# Editing a minibinder against GldH

The binder covers a patch where strands and neighbouring loops meet on GldH, a gliding motility lipoprotein from Flammeovirgaceae. This surface mixes tyrosine rings and other nonpolar side chains with amides, exposed backbone and an aspartate. All structures and binding outcomes here are computed, and none has been tested by experiment.

Target sequence, possibly a single domain of the protein: MYIKNFLLFGILGLSLLAACDSSRVVEEYVDYTEGNWYYDSVANFEVDIRDTTQDYNIYFNVRNSIAYPFYNLYIQYELSDSSGRLLRSNLQEFTLMHAKTGEPFGETASPAGEGIGLLYTHQFPLLNTYKFESAGTYTFRFNQYMQPDTLPGIYNVGIRVEKAKK

Starting binder, 70 residues long: MTVKEIIREIAEEMFEANGGELTQERFEELLAYATEVGLENSDLSENELRILVVEVYHEVKKEFREAAAQ

Predicted starting complex, target first:
């Protein structure tokens, strides 16, 4: 029975999606294929918030190669509501590698494309247990605020938003 | 004199003293010093001043780069 098999297959597919991460609202990345993040190149992310009684954990994600020349990373971020009203603006410093040893922190090292080597993935807390005051689409914007116009060794910049546990 | 004008003057002096370009080390020194001066000369928060310093730094860097290209 085609309909019966289709429903079972569809239910199985829905179960796999639900098993991925039920607390995840969004997890997205911008790709910098040549590993260059320009000063005026905004990494822009939209987040739909439906439940304002829920607290959320918000993370800034970045993947760097060993060619990244700094131990730290200054990120200017902006959070805006659906009307474009600026809610938060902050300059935040993250540490990507040990200052004494030069070893990357990174949770995971994975092969990148040809000639790049390993990528180190960082997930930094940005806002813990944050409560949005109204339902709607919010915008997070990230800019690198480092010394050079072209920041080398950065291949991905991203956001993760998840429901915080009660 | 506004706090932005104070920060800009500091940045310009540092760029001139360093041949029109700053290393990461000098950039960090500018960020720390101009923020401290800004705190003494405005009601802005440290975070607001750090953002302003970096933005002024990039404005000044662009101007020095454009002047060098002429």

The binder meets the target mainly through its second and third helices. Each design is made from, and compared with, the best one so far, called the reference. At first this is the starting binder.

## What does M14R do in helix 1?

The modelled interface deteriorates sharply. The binder's Met14 has no stable contact with the target, yet with arginine there the complex cannot be modelled reliably. The contacts offer no explanation, though methionine may support the binder's own fold in a way a charged residue cannot.

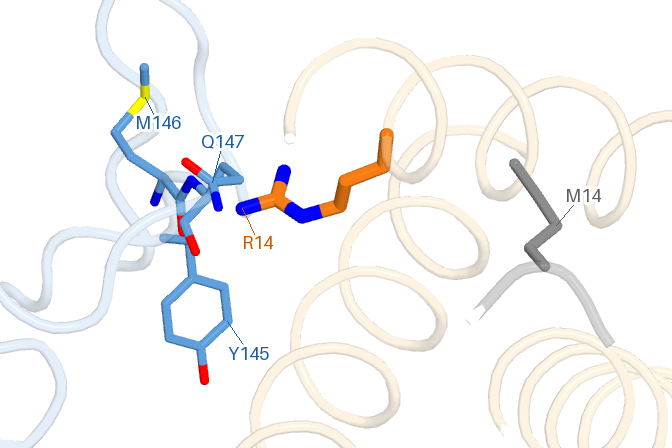
M14R laid onto the reference pose, with the old side chain gray, the new one orange and target residues Tyr145, Met146 and Gln147 blue. Each close-up shows one of several predicted models, with close polar atoms joined by dashes; some don't hold up in repeat predictions, and the text doesn't count them.

## How does N47L fare in helix 3?

Predicted affinity is far lower. The binder's Asn47 hydrogen-bonds to the target's Asn90 and to the backbone of Ser89 and Leu91. Leucine has no polar group to do this, and the binder adopts a different pose, with Leu47 against the target's Tyr74 and Leu91. The amide probably helps fix the binder's position along this strand.

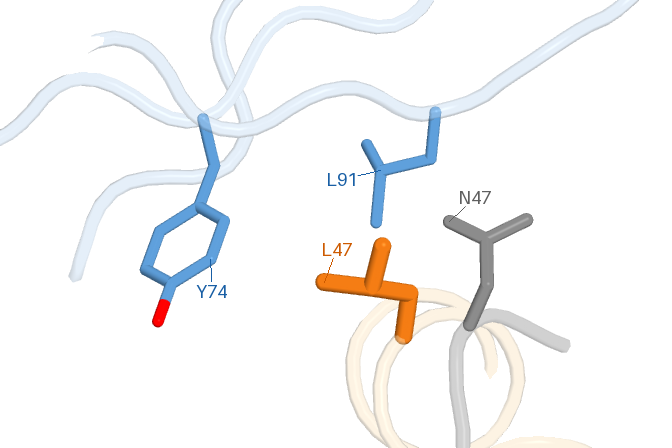
N47L near target Tyr74 and Leu91, with the old binder laid onto the new pose.

## What comes of H58R?

Predicted affinity is about the same, and the reference is kept. In helix 3, the binder's His58 rests against the target's Tyr39 and hydrogen-bonds to the backbone of Met146. Arginine still meets Tyr39, adds Tyr145 and bonds to the backbone of Gln144 instead. The binder's Tyr57 loses a hydrogen bond to target Gln147, so gains and losses may cancel.

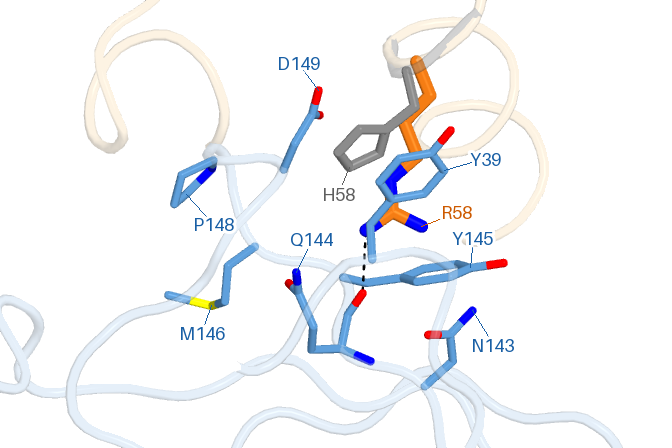
H58R among target residues including Tyr39, Gln144, Tyr145 and Met146.

## What is the effect of E55L?

This edit is predicted to diminish binding greatly. The binder's Glu55, in helix 3, both lies against the target's Tyr145 and hydrogen-bonds to it. Leucine offers a nonpolar surface but cannot accept that bond, and no dependable pose emerges. The tyrosine seems to favor a polar partner here.

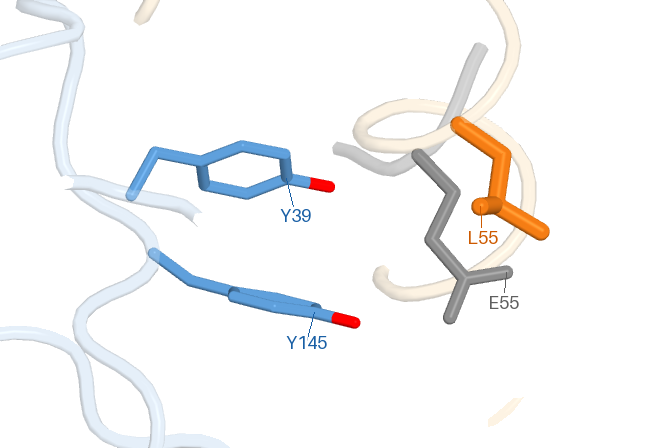
E55L laid onto the reference pose beside target Tyr39 and Tyr145.

## Where does I51L lead?

It leads to much lower predicted affinity. In helix 3, the binder's Ile51 nestles against the target's Gln76, Ser89 and Asn90, whereas leucine touches Gln76 and Tyr145. A few contacts form elsewhere, but binder Leu31 parts from target Tyr74, and binder Asn47 loses its bond to the Leu91 backbone. Since the two side chains are isomers, the position of the branch probably matters.

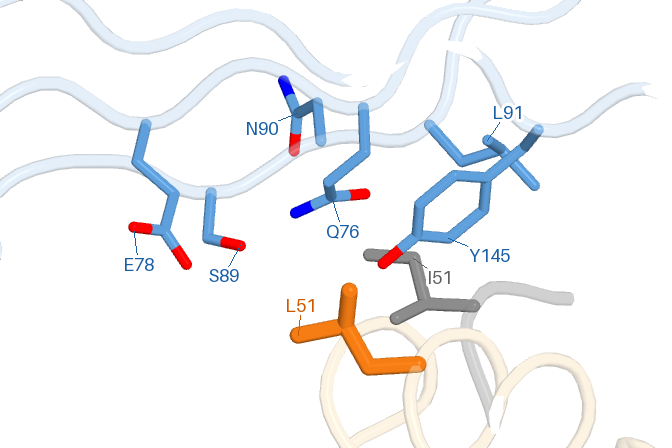
I51L with target residues including Gln76, Ser89, Asn90 and Tyr145.

## How does the interface respond to H58Y?

The modelled interface deteriorates severely, leaving no trustworthy pose. Tyrosine keeps an aromatic ring at binder position 58, but it is bulkier than histidine and its polar group lies farther out. It may be unable to fit beside the target's Tyr39 while also bonding to the nearby backbone.

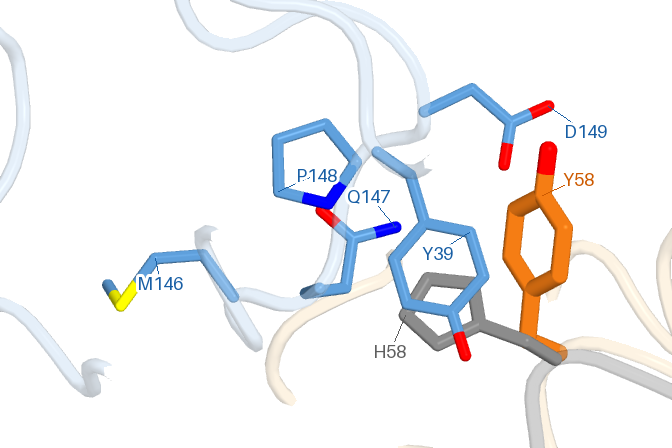
H58Y laid onto the reference pose near target Tyr39, Met146 and Asp149.

## What happens with L31V in helix 2?

Predicted affinity falls steeply. The binder's Leu31 reaches the target's Tyr74, while the shorter valine makes no lasting contact. The hydrogen bonds from binder Asn47, Glu55 and His58 to target Leu91, Tyr145 and Met146, respectively, also vanish. Leucine's reach may help seat the whole interface.

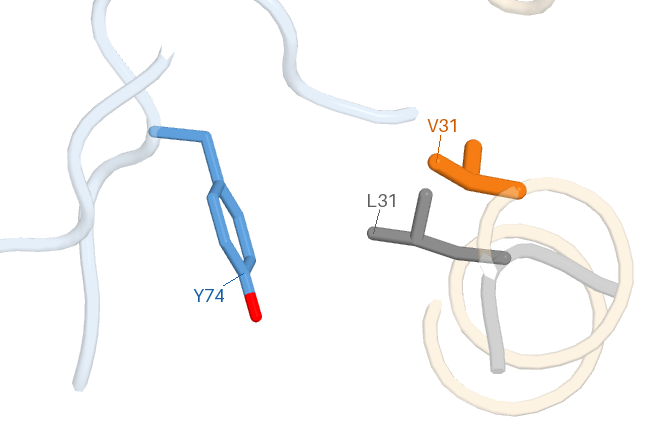
L31V beside target Tyr74.

## What does F27L change?

The edit is predicted to diminish binding. From helix 2, the binder's Phe27 spans the target's Tyr74, Met146 and Gln147, and leucine retains only Gln147. Binder Gln24 picks up contact with Met146, but Tyr57 and His58 each lose a hydrogen bond to that loop. Leucine is nonpolar, but apparently too small to stand in for the ring.

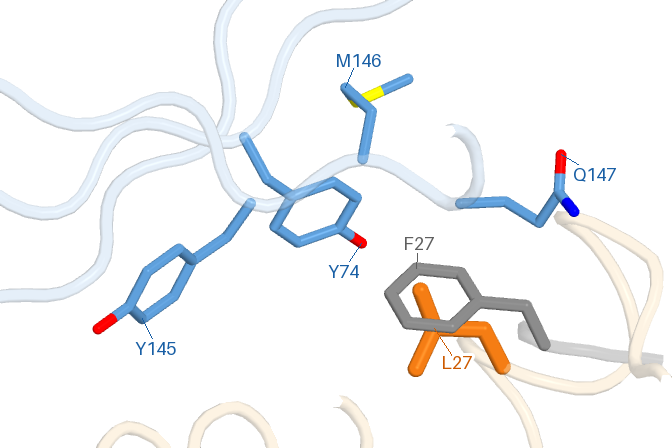
F27L with target Tyr74, Tyr145, Met146 and Gln147.

## And F27H?

Predicted affinity is much lower, and the binder's placement becomes uncertain. Histidine supplies a ring, but a smaller, more polar one than phenylalanine's. It is probably a poor match for the nonpolar surfaces of the target's Tyr74 and Met146.

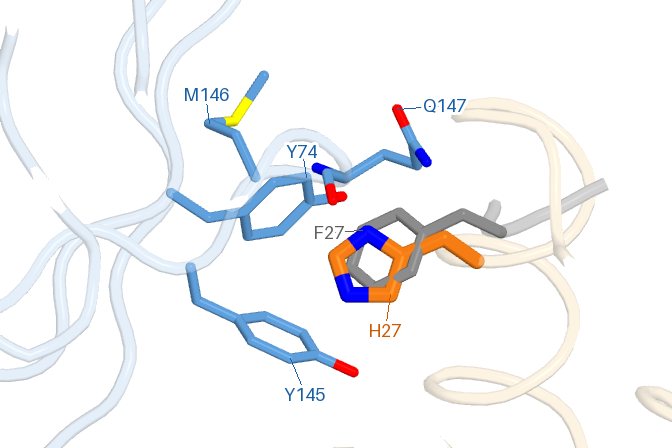
F27H near target Tyr74, Met146 and Gln147.

## How does N47M compare with the reference?

The modelled interface deteriorates by a wide margin. Methionine gives up asparagine's hydrogen bonds and lies along the target's Tyr74, Leu91, Gln92 and Glu93. The pose shifts, bringing binder Glu13 and Ala17 to target Gln147, while binder Leu22, Gln24 and Phe27 lose their links to Gln147, Phe70 and Met146, respectively. As with leucine, nonpolar contact seems no substitute for the amide.

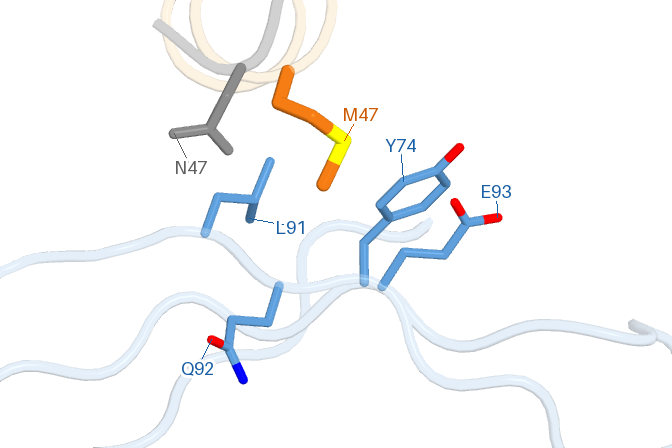
N47M near target Tyr74, Leu91, Gln92 and Glu93, with the old binder laid onto the new pose.

## What follows from F27G?

Predicted affinity drops heavily, and no convincing complex is found. Glycine removes the side chain that bridges the target's Tyr74 and Met146. Its flexibility may also destabilize the binder's second helix.

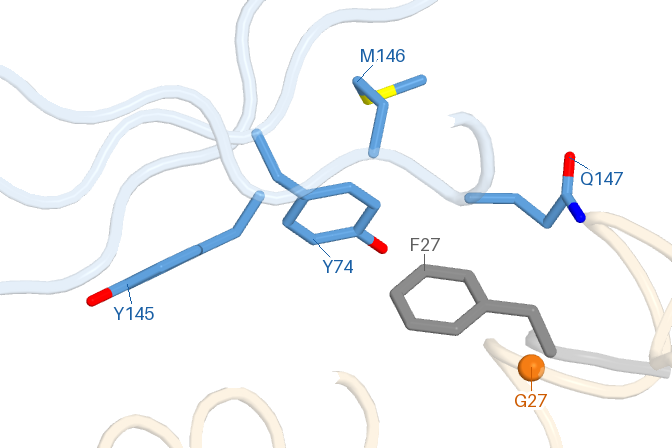
F27G near target Tyr74, Met146 and Gln147.

## What about F27M?

Binding is predicted to diminish sharply. Methionine touches the target's Tyr145 in place of phenylalanine's partners. Binder Gln24 gains Met146, but Ile51 leaves target Gln76, and Glu55 and Tyr57 lose hydrogen bonds to Tyr145 and Gln147, respectively. A flexible nonpolar chain apparently cannot reproduce the broad, flat ring.

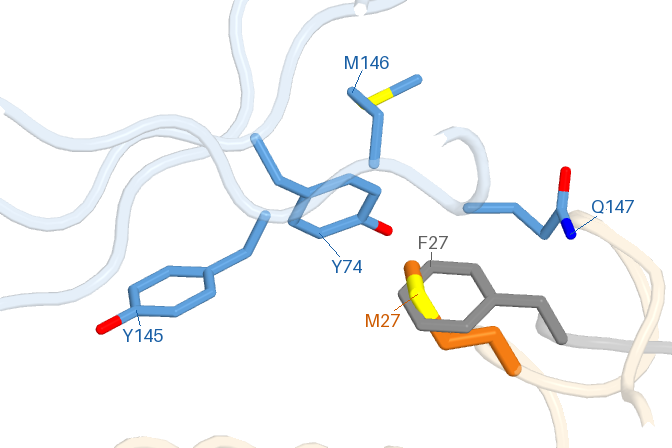
F27M with target Tyr74, Tyr145, Met146 and Gln147.

## How does H58I turn out?

Predicted affinity is far lower, with no reliable binding position. Isoleucine's side chain cannot hydrogen-bond to the target's backbone. Taken with the arginine and tyrosine designs, this suggests that binder position 58 needs a hydrogen-bond donor of suitable shape.

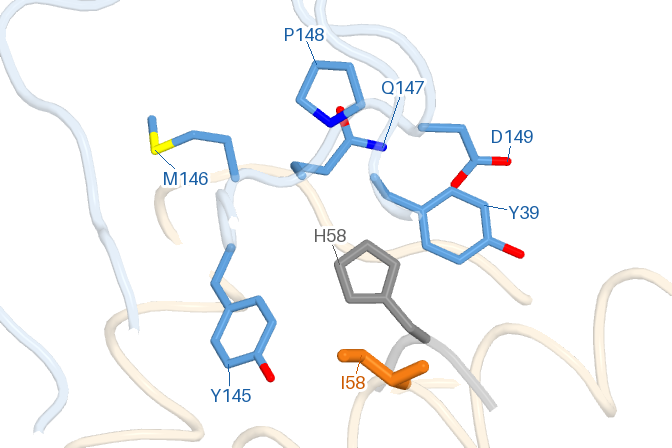
H58I near target Tyr39, Tyr145 and Met146.

## What does R50V do in helix 3?

The modelled interface deteriorates greatly, and the pose is left unresolved. The binder's Arg50 leans on the target's Leu91, a contact suited to arginine's long hydrocarbon stem. Valine may be too short, though the lost charge or its weaker preference for helices could also matter.

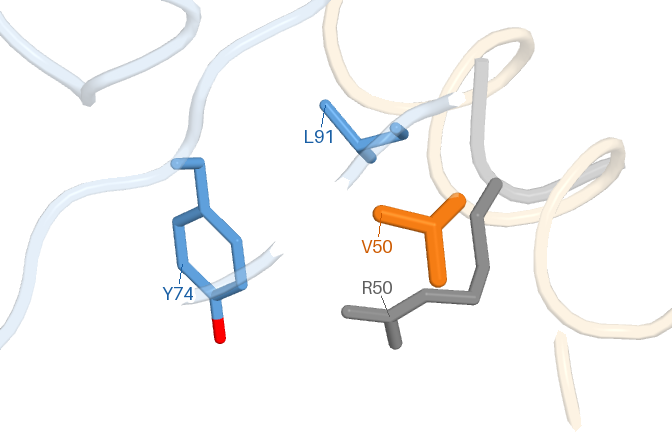
R50V laid onto the reference pose near target Tyr74 and Leu91.

## What is the effect of R8E in helix 1?

Predicted affinity is higher, and this design becomes the reference, so later designs carry Glu8. Neither arginine nor glutamate at this binder position touches the target consistently, so contacts do not explain the gain. The charge reversal might act through the binder's own fold or through longer-range electrostatics.

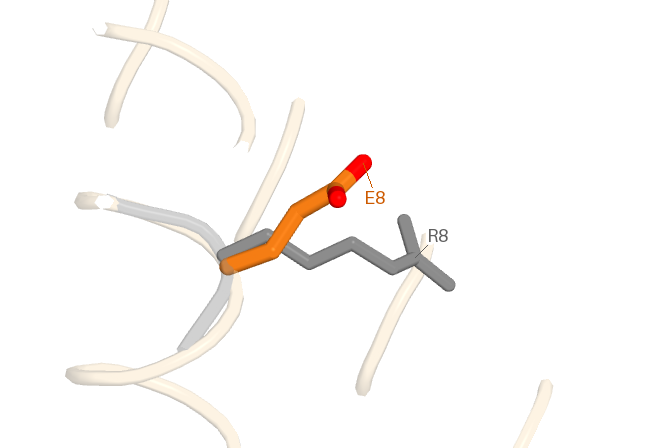
R8E, with no target residue close enough to draw.

## How does F27E fare?

It is predicted to diminish binding drastically, and no credible pose remains. Glutamate puts a negative charge where the binder's phenylalanine meets the target's Tyr74 and Met146. Shielding that charge from water is probably costly, and the ring's broad surface is lost too.

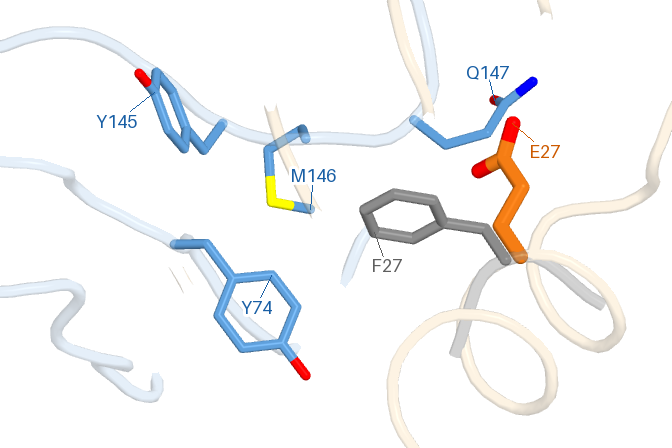
F27E laid onto the reference pose near target Tyr74, Met146 and Gln147.

## What comes of F15M in helix 1?

The modelled interface improves, and this design, carrying Glu8 and Met15, becomes the reference. Binder position 15 makes no persistent target contact before or after the edit. Elsewhere, binder Glu21 gains a hydrogen bond to the target's Gln147, and Gln24 gains one to its backbone. Binder Glu28 loses its bond to Tyr74, and Tyr57 its bond to the Gln147 backbone. Methionine may act indirectly, adjusting how the binder's nearby loop and second helix meet Gln147.

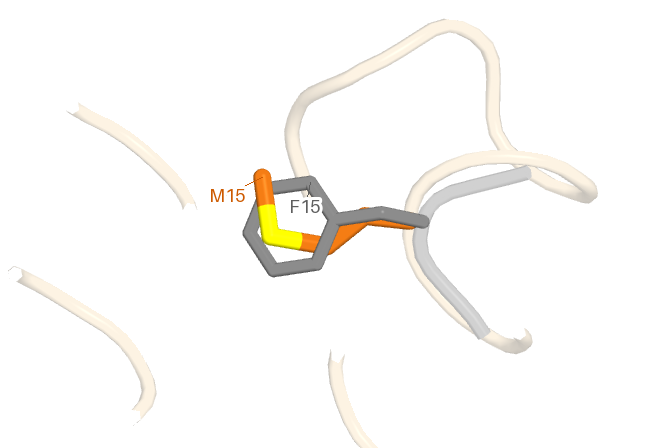
F15M, with no target residue near enough to be shown.

## What happens with E55D?

Predicted affinity is lower. Aspartate keeps the charge and hydrogen-bonds to the target's Tyr39 and Tyr145, but no longer lies against Tyr145 as glutamate does. Binder Phe27 also loses touch with target Tyr74. Together with E55L, this suggests that the position needs both a carboxylate and glutamate's length.

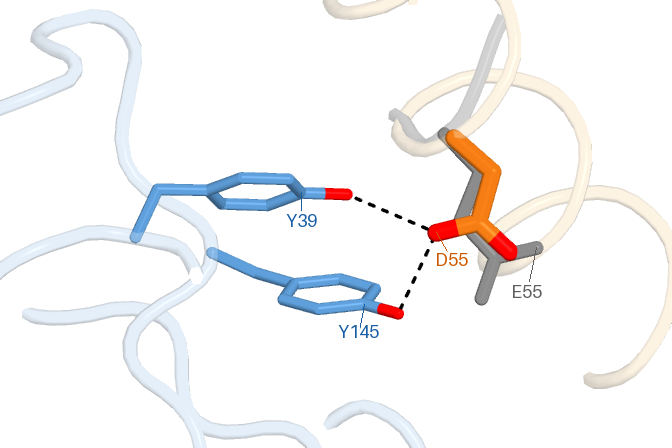
E55D with target Tyr39 and Tyr145.

## What does R65K do in helix 3?

The modelled interface is essentially unchanged, and the reference stands. Lysine preserves the salt bridge between binder position 65 and the target's Asp149, so either positive side chain seems to serve. Binder Phe27 loses contact with target Tyr74 here too, which suggests that this loss alone does not explain the E55D result.

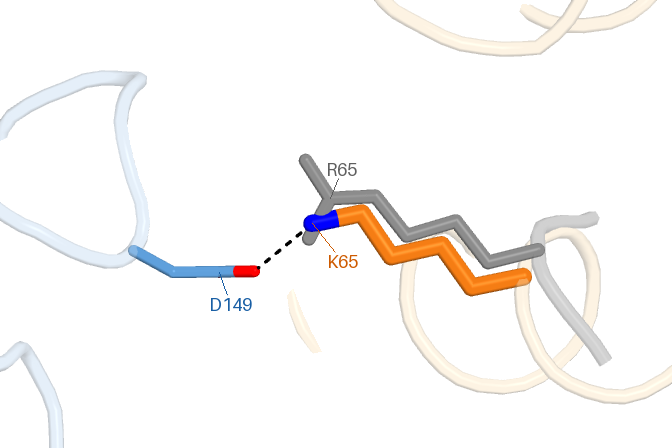
R65K beside target Asp149.

## Which design is best overall?

The best design combines R8E and F15M, both in helix 1 and neither in steady contact with the target. Its interface is modelled with confidence, and its predicted affinity is far higher than the starting binder's.

Final binder: MTVKEIIEEIAEEMMEANGGELTQERFEELLAYATEVGLENSDLSENELRILVVEVYHEVKKEFREAAAQ

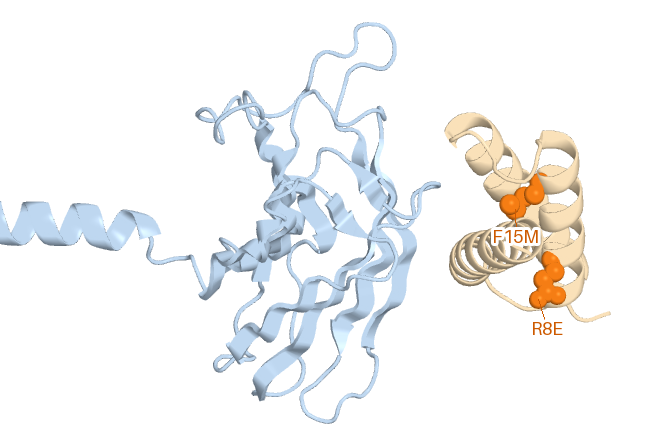
The whole final complex, with the target pale blue, the binder pale orange and the side chains of R8E and F15M as orange spheres.

## What does this target want from a binder?

Against the target's Tyr74 and Met146, the predictions favor a broad nonpolar ring at binder position 27, with leucine at 31 also reaching Tyr74. Along the strand from Ser89 to Leu91, they favor the binder's Asn47 for backbone hydrogen bonds, isoleucine's shape at 51 and a long side chain such as arginine at 50.

At the target's loops, they favor glutamate at 55 for Tyr145, histidine or arginine at 58 beside Tyr39, and arginine or lysine at 65 for Asp149. The final model also surrounds target Gln147 with hydrogen bonds from binder residues 21, 22, 24, 57 and 61, though these positions were not edited.

The predictions weigh against replacing Phe27, putting nonpolar side chains at 47, 55 or 58, using tyrosine at 58, and shortening 31, 50 or 55. Away from the contact surface, they favor Glu8 and Met15 and disfavor arginine in place of Met14.